# Side-chain changes at a nanobody interface with a NicS-type domain

## The starting interface

The starting design is a nanobody set against a helical face of an HTH-type transcriptional repressor NicS C-terminal domain-containing protein from Hyphomonadaceae.

Target: MFEVLDKAIDLDTAGVPPIDGLEGFKDLLRRYIRHCAANPDHARIMVSEAMIGGERLQWIVDNFLIPRRDAIAQRLVRASTLEQLPDLNPLSFLYITTSVCQMPFVLAHEVQALFGIDVRKPEIVDAHIESVLNLFFQYRAD

Starting design: EVQLVESGGGVVQPGGSLRLSCVASRIDFDNAYMAWYRQTPGNQRDWLATIFTNSSALYADSVKGRFTVSRDNAKNTVYLQMNSLRPEDTALYYCRDTFHEYWGQGTLVTVSS

Computed backbone of the complex, before any changes:
Amino acid sequence: MFEVLDKAIDLDTAGVPPIDGLEGFKDLLRRYIRHCAANPDHARIMVSEAMIGGERLQWIVDNFLIPRRDAIAQRLVRASTLEQLPDLNPLSFLYITTSVCQMPFVLAHEVQALFGIDVRKPEIVDAHIESVLNLFFQYRAD
Amino acid sequence: EVQLVESGGGVVQPGGSLRLSCVASRIDFDNAYMAWYRQTPGNQRDWLATIFTNSSALYADSVKGRFTVSRDNAKNTVYLQMNSLRPEDTALYYCRDTFHEYWGQGTLVTVSS
């Protein structure tokens, strides 16, 4: 479990180009959504432990998140200063971003039961990616 | 309650230097990401720099190479060293705890010929 979490974070940090502008951030979102669709169990475990708040969450925080928090914070600060997203609180930006990328795949059983839709089908994943990109990058600040 | 107090502003000639200070109280300063912003009348606050707990920093392009952010955790203080000041740097300068909604009252910097 924890080795799998380390690999997921390393893929996100090692395989993600620097956020140098809008195209860099778009590519980050595409890759992260595809990762969430392919590996929903990572996000399911993290959400479950975060909701419970027990000793396993504390272990994840101490051994996994704290050692990486400055790198994560640098990504959030750089992303939040993009001109098209000028007034986002960085904490809110973190949880908005992770929620839109993760939650349809975390809740795939509910989506199937309620709507008859398999969210992991490639065409549904691609449609979700385009929706997230439109949401983030069609906002216009006056 | 949390207080952020900026100081060190003043009037300086173009090309001059100033060092701003921001003293924080009642926050976990060692784990805080501190930032500097500035604002001119009628405009939004502009982000200038953020300093992280490992003392690495990010800068806005408009100030990169001229401004340096630093921190002294023993004094709960973040600094902004401003060099090669230009008239367009005239503004009210604020510090902020980046992930919290705490702002100082600001310190005024005027760059005039």

Numbering is sequential along each chain, without an antibody scheme. CDR1 and CDR2 hydrogen-bond to target Arg69, Asp70 and Gln74, while binder Trp47, Thr50, Phe52 and Leu58 surround target Val77. CDR3 reaches target Leu76, Asn89, Pro90 and Leu91.

All structures and binding outcomes here are computer predictions, not measurements. Each design is compared with its parent, the best design so far. Substituted residues belong to the binder, and their contact partners to the target.

## The CDR loops on the helical face

The first design combines Asn31 to Leu, Tyr33 to Ser and Phe99 to Asn. Asn31 hydrogen-bonds to Arg69, Tyr33 bonds to Asp70 and touches Ala73, and Phe99 rests against Leu76, Pro90 and Leu91. It would seem that predicted affinity ends up lower. No reliable pose emerges, plausibly because hydrogen bonds and nonpolar cover go together.

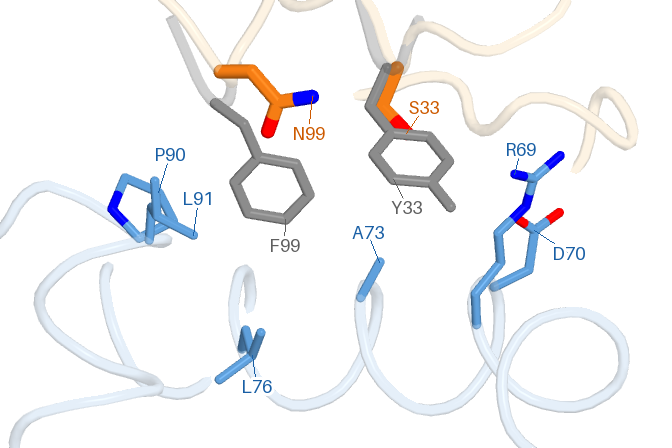
Phe99 to Asn and Tyr33 to Ser, overlaid on the parent's pose, with old side chains gray, new ones orange and target residues, including Asp70, Leu76 and Pro90, blue. The close-ups each come from a single predicted structure, whose polar contacts are dashed; the text goes by what most predictions agree on, which may be fewer bonds.

Next come Thr53 to Tyr, Arg96 to Leu and Glu101 to Asn. Thr53 hydrogen-bonds to Asp70, Arg96 grazes Asn89 and Pro90, and Glu101 bonds to Asn89. If these are introduced, the predicted verdict for binding is impairment. The nanobody's placement becomes uncertain, and no single substitution can be blamed.

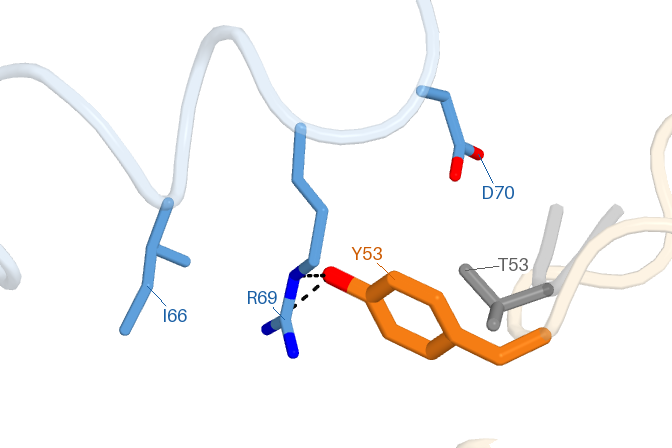
Thr53 to Tyr beside target Ile66, Arg69 and Asp70.

Thr98 to Phe alters a CDR3 residue that only brushes Val77 and Pro90. The model indicates improved binding. The ring lies against Val77, Thr81 and Pro90, probably covering nonpolar surface that threonine is too short to fill. This design becomes the parent.

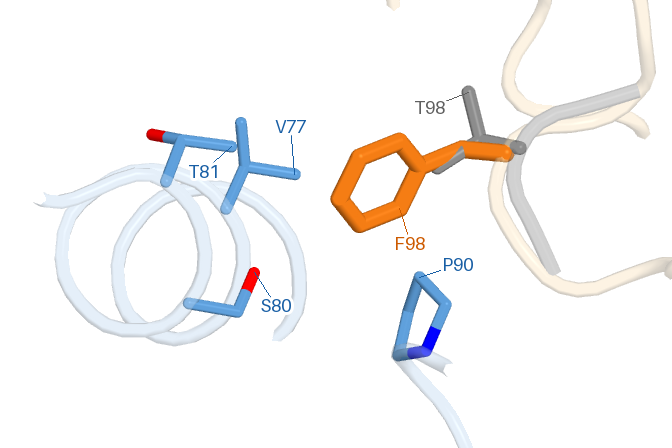
Thr98 to Phe with target Val77, Thr81 and Pro90.

Ser56 to Tyr replaces a CDR2 residue hydrogen-bonded to Gln74. This appears to leave predicted affinity lower. Tyrosine touches Gln74 without the bond, and binder Phe98 loses Thr81, suggesting that the bulkier side chain slightly displaces the nanobody. The parent stays.

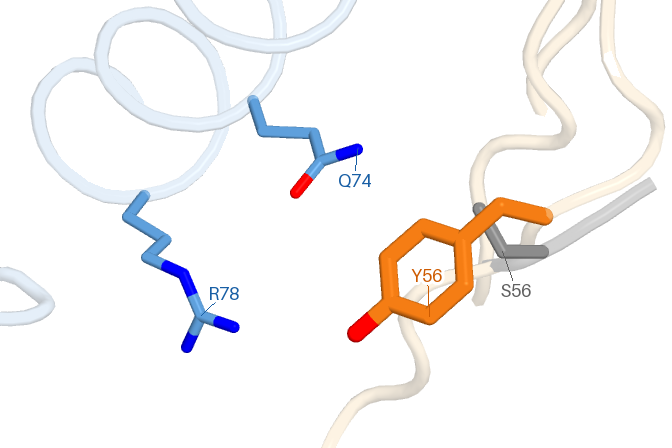
Ser56 to Tyr near target Gln74 and Arg78.

Another design joins Thr53 to Tyr, Phe98 to Ala and Glu101 to Met. These positions contact Asp70, the Val77–Thr81–Pro90 patch and Asn89, respectively. With all three introduced, the computed verdict is severe impairment. No dependable pose is found; removing the Phe98 ring is a likely contributor, though it is not tested alone.

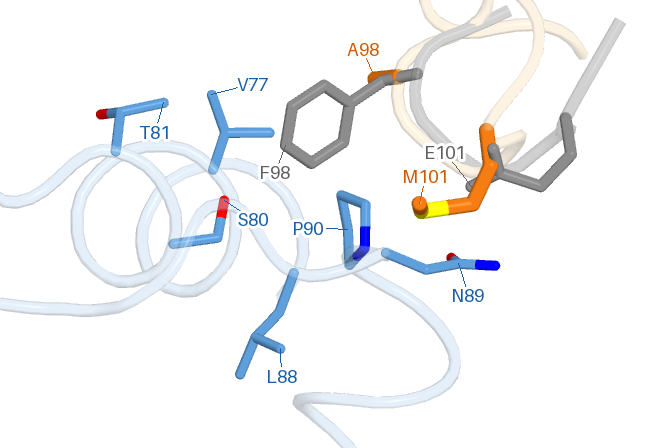
Phe98 to Ala and Glu101 to Met with target Val77, Asn89 and Pro90.

Asn31 to Tyr, Leu58 to Trp and Glu101 to Val are tried together. Asn31 bonds to Arg69, Leu58 lies across Gln74, Val77 and Arg78, and Glu101 bonds to Asn89. The model gives greatly impaired binding. The complex is poorly defined, perhaps through lost hydrogen bonds or crowding by tryptophan.

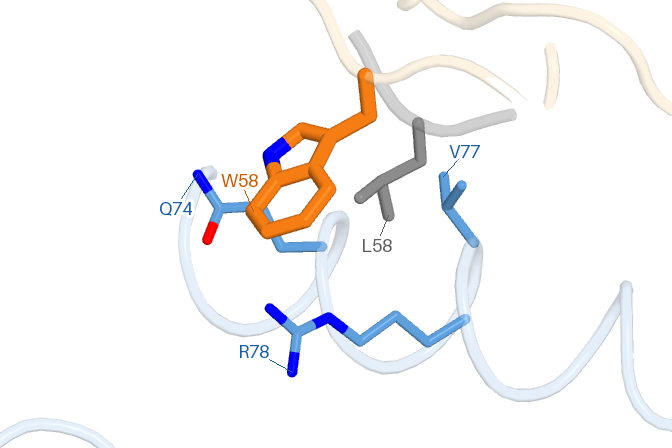
Leu58 to Trp against target Gln74, Val77 and Arg78.

Leu58 to His and Phe98 to Ile change two residues that both touch Val77. Predicted affinity comes out much lower. No trustworthy pose results. Histidine is more polar than leucine and isoleucine is shorter than phenylalanine, so either could cover Val77 less well.

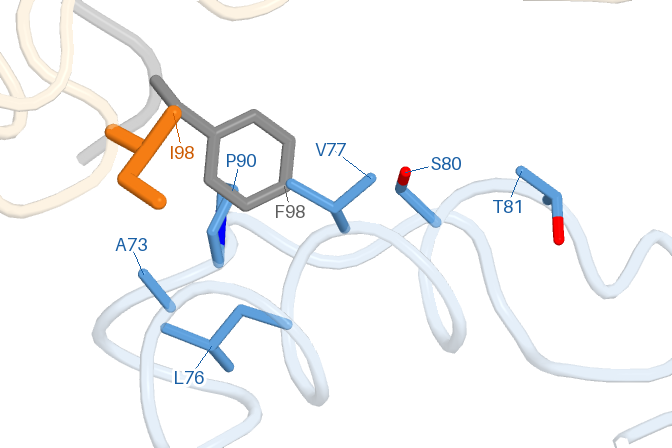
Phe98 to Ile with target Leu76, Val77 and Pro90.

## CDR1, CDR2 and CDR3 around Asp70 and Ala73

Phe52 to Leu is paired with Thr53 to Ile. Phe52 covers Ala73, Gln74 and Val77, while Thr53 bonds to Asp70 through backbone and side chain. If both are introduced, the expected verdict is improvement. Leu52 now meets Asp70, and Ile53 keeps the backbone bond while leaning on Arg69. Binder Tyr33 gains a bond to the Arg69 backbone and Asn54 another to Asp70, although Ser56 loses Gln74. CDR2 may be settling closer around Asp70. Both substitutions are carried forward, with neither credited alone.

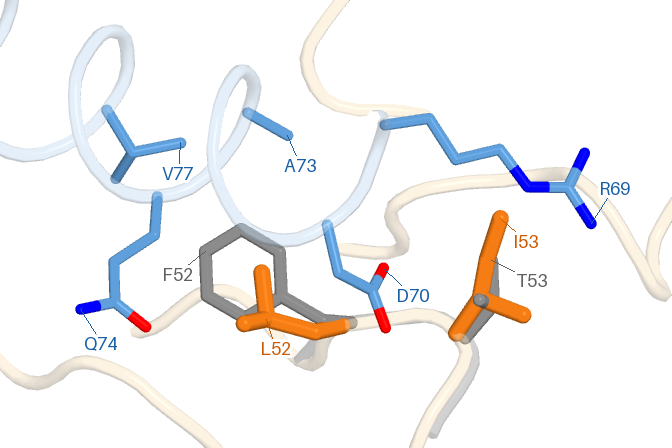
Phe52 to Leu and Thr53 to Ile around target Arg69, Asp70 and Ala73.

The next design carries Tyr33 to Val, Phe99 to Trp and Glu101 to Asn. Tyr33 bonds to Arg69 and Asp70 and touches Ala73, Phe99 contacts Leu76 and Pro90, and Glu101 bonds to Asn89. The model reports improved binding. Val33 retains only Ala73, and Asn101 touches Asn89 without bonding, but Trp99 spreads across Ile72, Ala73, Leu76, Pro90 and Leu94.

Framework Tyr37 also reaches target Pro86 and Asp87, bonding to the Pro86 backbone, while Trp47 loses Thr81 and Asn54 its added Asp70 contacts. Broader nonpolar burial and the new loop contacts may outweigh the lost bonds. All three substitutions enter the parent.

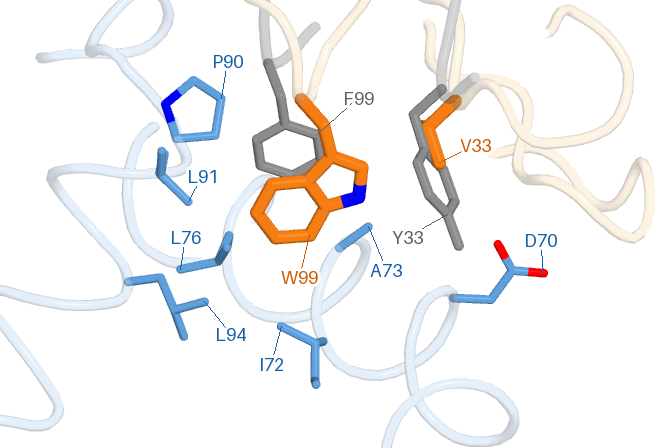
Phe99 to Trp and Tyr33 to Val with target Ile72, Ala73, Leu76, Pro90 and Leu94.

## CDR3 and the Pro90 patch

Phe98 to Trp accompanies Asn101 to Arg. Phe98 now sits against Ala73, Leu76, Val77 and Pro90, and Asn101 against Asn89. It would seem that modelled affinity falls far below the parent's. The pose is unresolved, possibly because one or both larger side chains lack room.

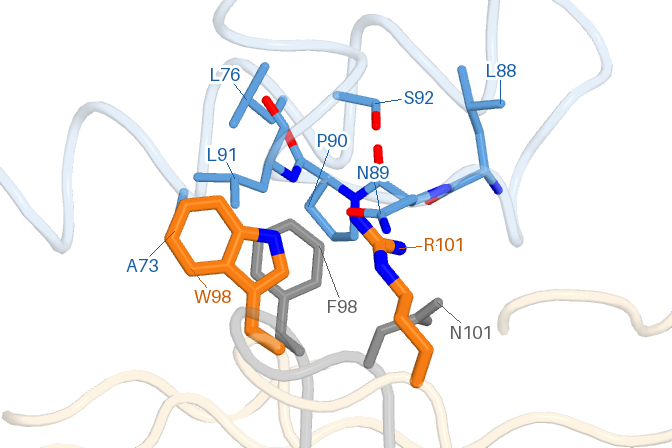
Phe98 to Trp and Asn101 to Arg, overlaid on the parent's pose, near target Leu76, Asn89 and Pro90.

Arg96 to Lys is combined with Phe98 to Gly. Arg96 now bonds to the backbone of Asp87 and Leu88 and touches Pro90, beside the patch Phe98 covers. The predicted verdict is heavy impairment. No convincing complex forms, and glycine presumably leaves that patch bare, though lysine may also contribute.

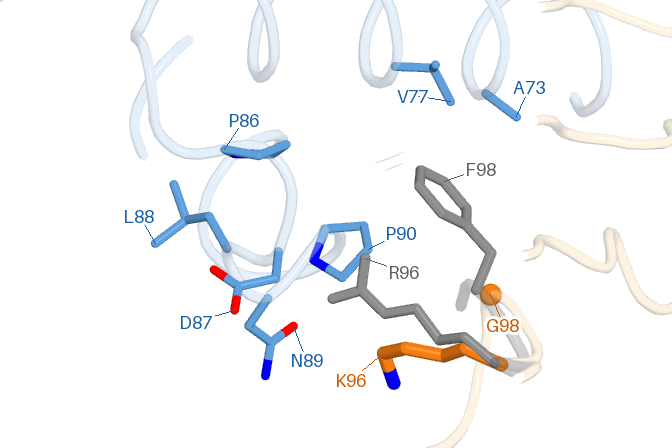
Phe98 to Gly and Arg96 to Lys, overlaid on the parent's pose, with target Val77, Asp87 and Pro90.

Trp99 to Ser changes only the residue spanning Ile72, Ala73, Leu76, Pro90 and Leu94. The model returns greatly impaired binding. The nanobody has no well-defined placement, which suggests that the large nonpolar ring anchors this interface.

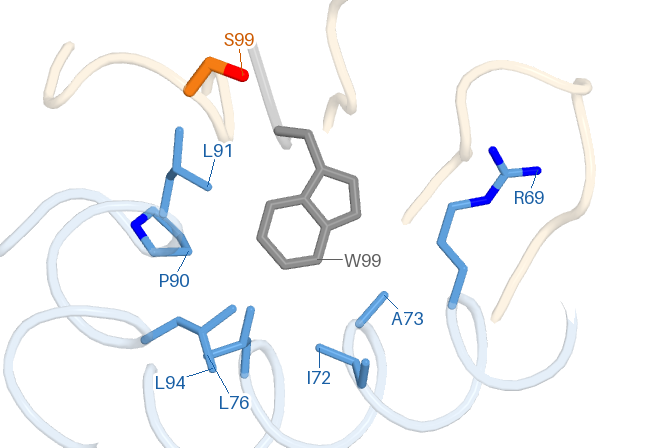
Trp99 to Ser with target Ile72, Leu76, Pro90 and Leu94.

Val33 to Tyr, Phe98 to Thr and Asn101 to Glu restore starting residues at positions touching Ala73, the Pro90 patch and Asn89. Predicted affinity appears much lower. The pose is unreliable. Besides the lost Phe98 ring, Tyr33 might compete with binder Trp99 for space near Ala73.

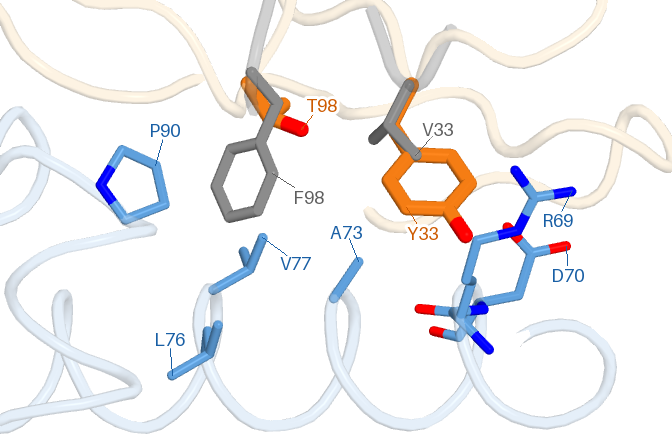
Phe98 to Thr and Val33 to Tyr, overlaid on the parent's pose, near target Asp70, Ala73 and Val77.

## The helix edge and the Pro86–Asn89 loop

Leu52 to Phe and Asn101 to Lys alter residues touching Asp70 and Asn89, respectively. If they are introduced, the computed verdict is severe impairment. The model settles on no credible arrangement. Phe52 serves in earlier parents, so the cause may be its changed surroundings or the long, charged lysine.

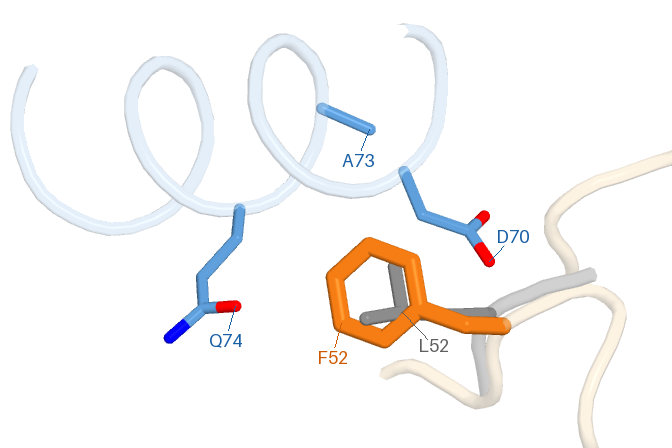
Leu52 to Phe, overlaid on the parent's pose, beside target Asp70, Ala73 and Gln74.

Asn31 to Asp and Leu52 to Val change a hydrogen-bond partner of Arg69 and a neighbor of Asp70. The model points to greatly impaired binding. Despite its complementary charge, Asp31 scarcely reaches Arg69, while Val52 touches Asp70 and Gln74. Binder Val33 loses Ala73 and Tyr37 loses Pro86. New contacts, including binder Arg96 with the Pro86 backbone, apparently fail to compensate for a shifted fit.

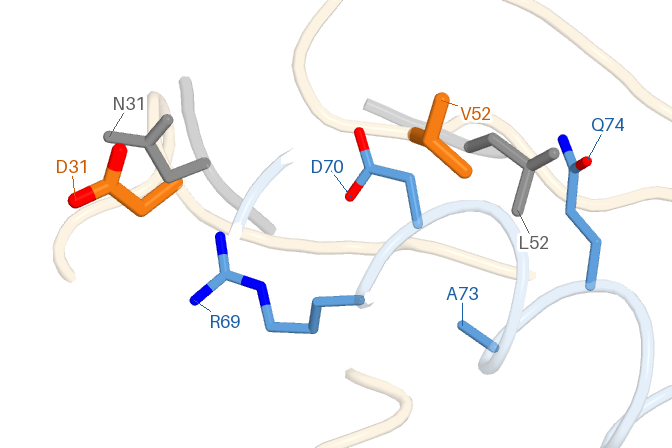
Leu52 to Val and Asn31 to Asp with target Arg69, Asp70 and Gln74.

Asn101 to Thr alone replaces the residue resting against Asn89. This seems to leave predicted affinity far lower. Threonine makes no persistent target contact, and binder Tyr37 loses Pro86 and Asp87, although Trp99 gains Leu91. Asn101 may therefore help hold the target loop against the framework.

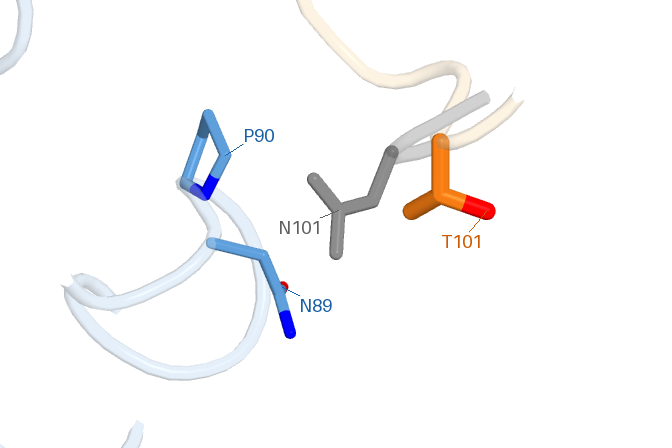
Asn101 to Thr near target Asn89 and Pro90.

Asn54 to Gln is joined with Arg96 to Lys. Asn54 bonds through its backbone to Asp70, and Arg96 to the backbone of Asp87 and Leu88. The expected verdict is impairment. Gln54 keeps its bond, but Lys96 merely skims Pro90. Binder Tyr37 loses its Pro86 bond and, like Trp103, its Asp87 contact, while Trp47 gains Thr81 and Trp99 gains Leu91. Lysine probably cannot reproduce arginine's spread of hydrogen-bond donors, although this substitution is not isolated.

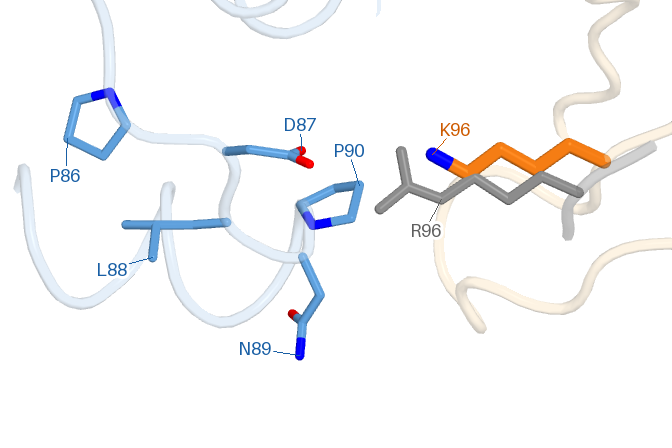
Arg96 to Lys beside target Asp87, Leu88 and Pro90.

## The best design

The best design carries Tyr33 to Val, Phe52 to Leu, Thr53 to Ile, Thr98 to Phe, Phe99 to Trp and Glu101 to Asn. It is predicted to bind far better than the start, with a confidently modelled interface.

Final design: EVQLVESGGGVVQPGGSLRLSCVASRIDFDNAVMAWYRQTPGNQRDWLATILINSSALYADSVKGRFTVSRDNAKNTVYLQMNSLRPEDTALYYCRDFWHNYWGQGTLVTVSS

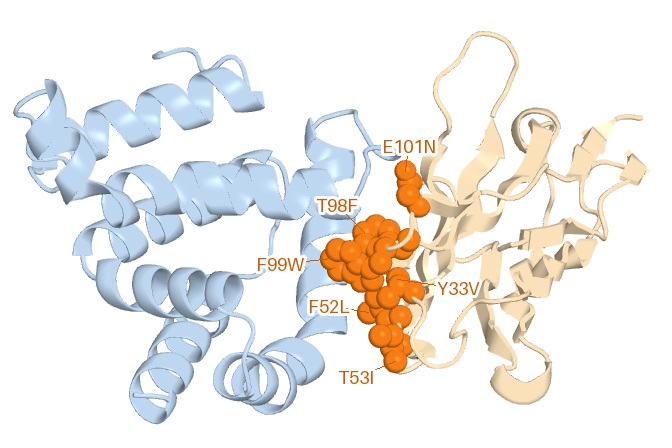
The whole final complex, with the target pale blue, the binder pale orange and side chains that differ from the start as orange spheres.

## What the target wants

The predictions favor aromatic side chains at binder positions 98 and 99: phenylalanine over target Leu76, Val77 and Pro90, and tryptophan extending to Ile72 and Leu94. Both are supported by single substitutions. Nonpolar Trp47 and Leu58 complete the cover around target Val77.

Along the target's loop, they favor binder Arg96 and Tyr37 bonding to backbone, and Asn101 beside Asn89. Framework Arg45 adds a salt bridge to target Asp87. Around target Arg69, Asp70 and Ala73, the favored combination is aliphatic Val33, Leu52 and Ile53, with hydrogen bonds from Asn31 and the CDR2 backbone.

The clearest changes to avoid are serine at binder position 99, threonine at 101 and tyrosine at 56. Replacing Phe98, Arg96, Leu58 or Asn31, or placing tyrosine at 53, is also disfavored, though only in combination with other substitutions.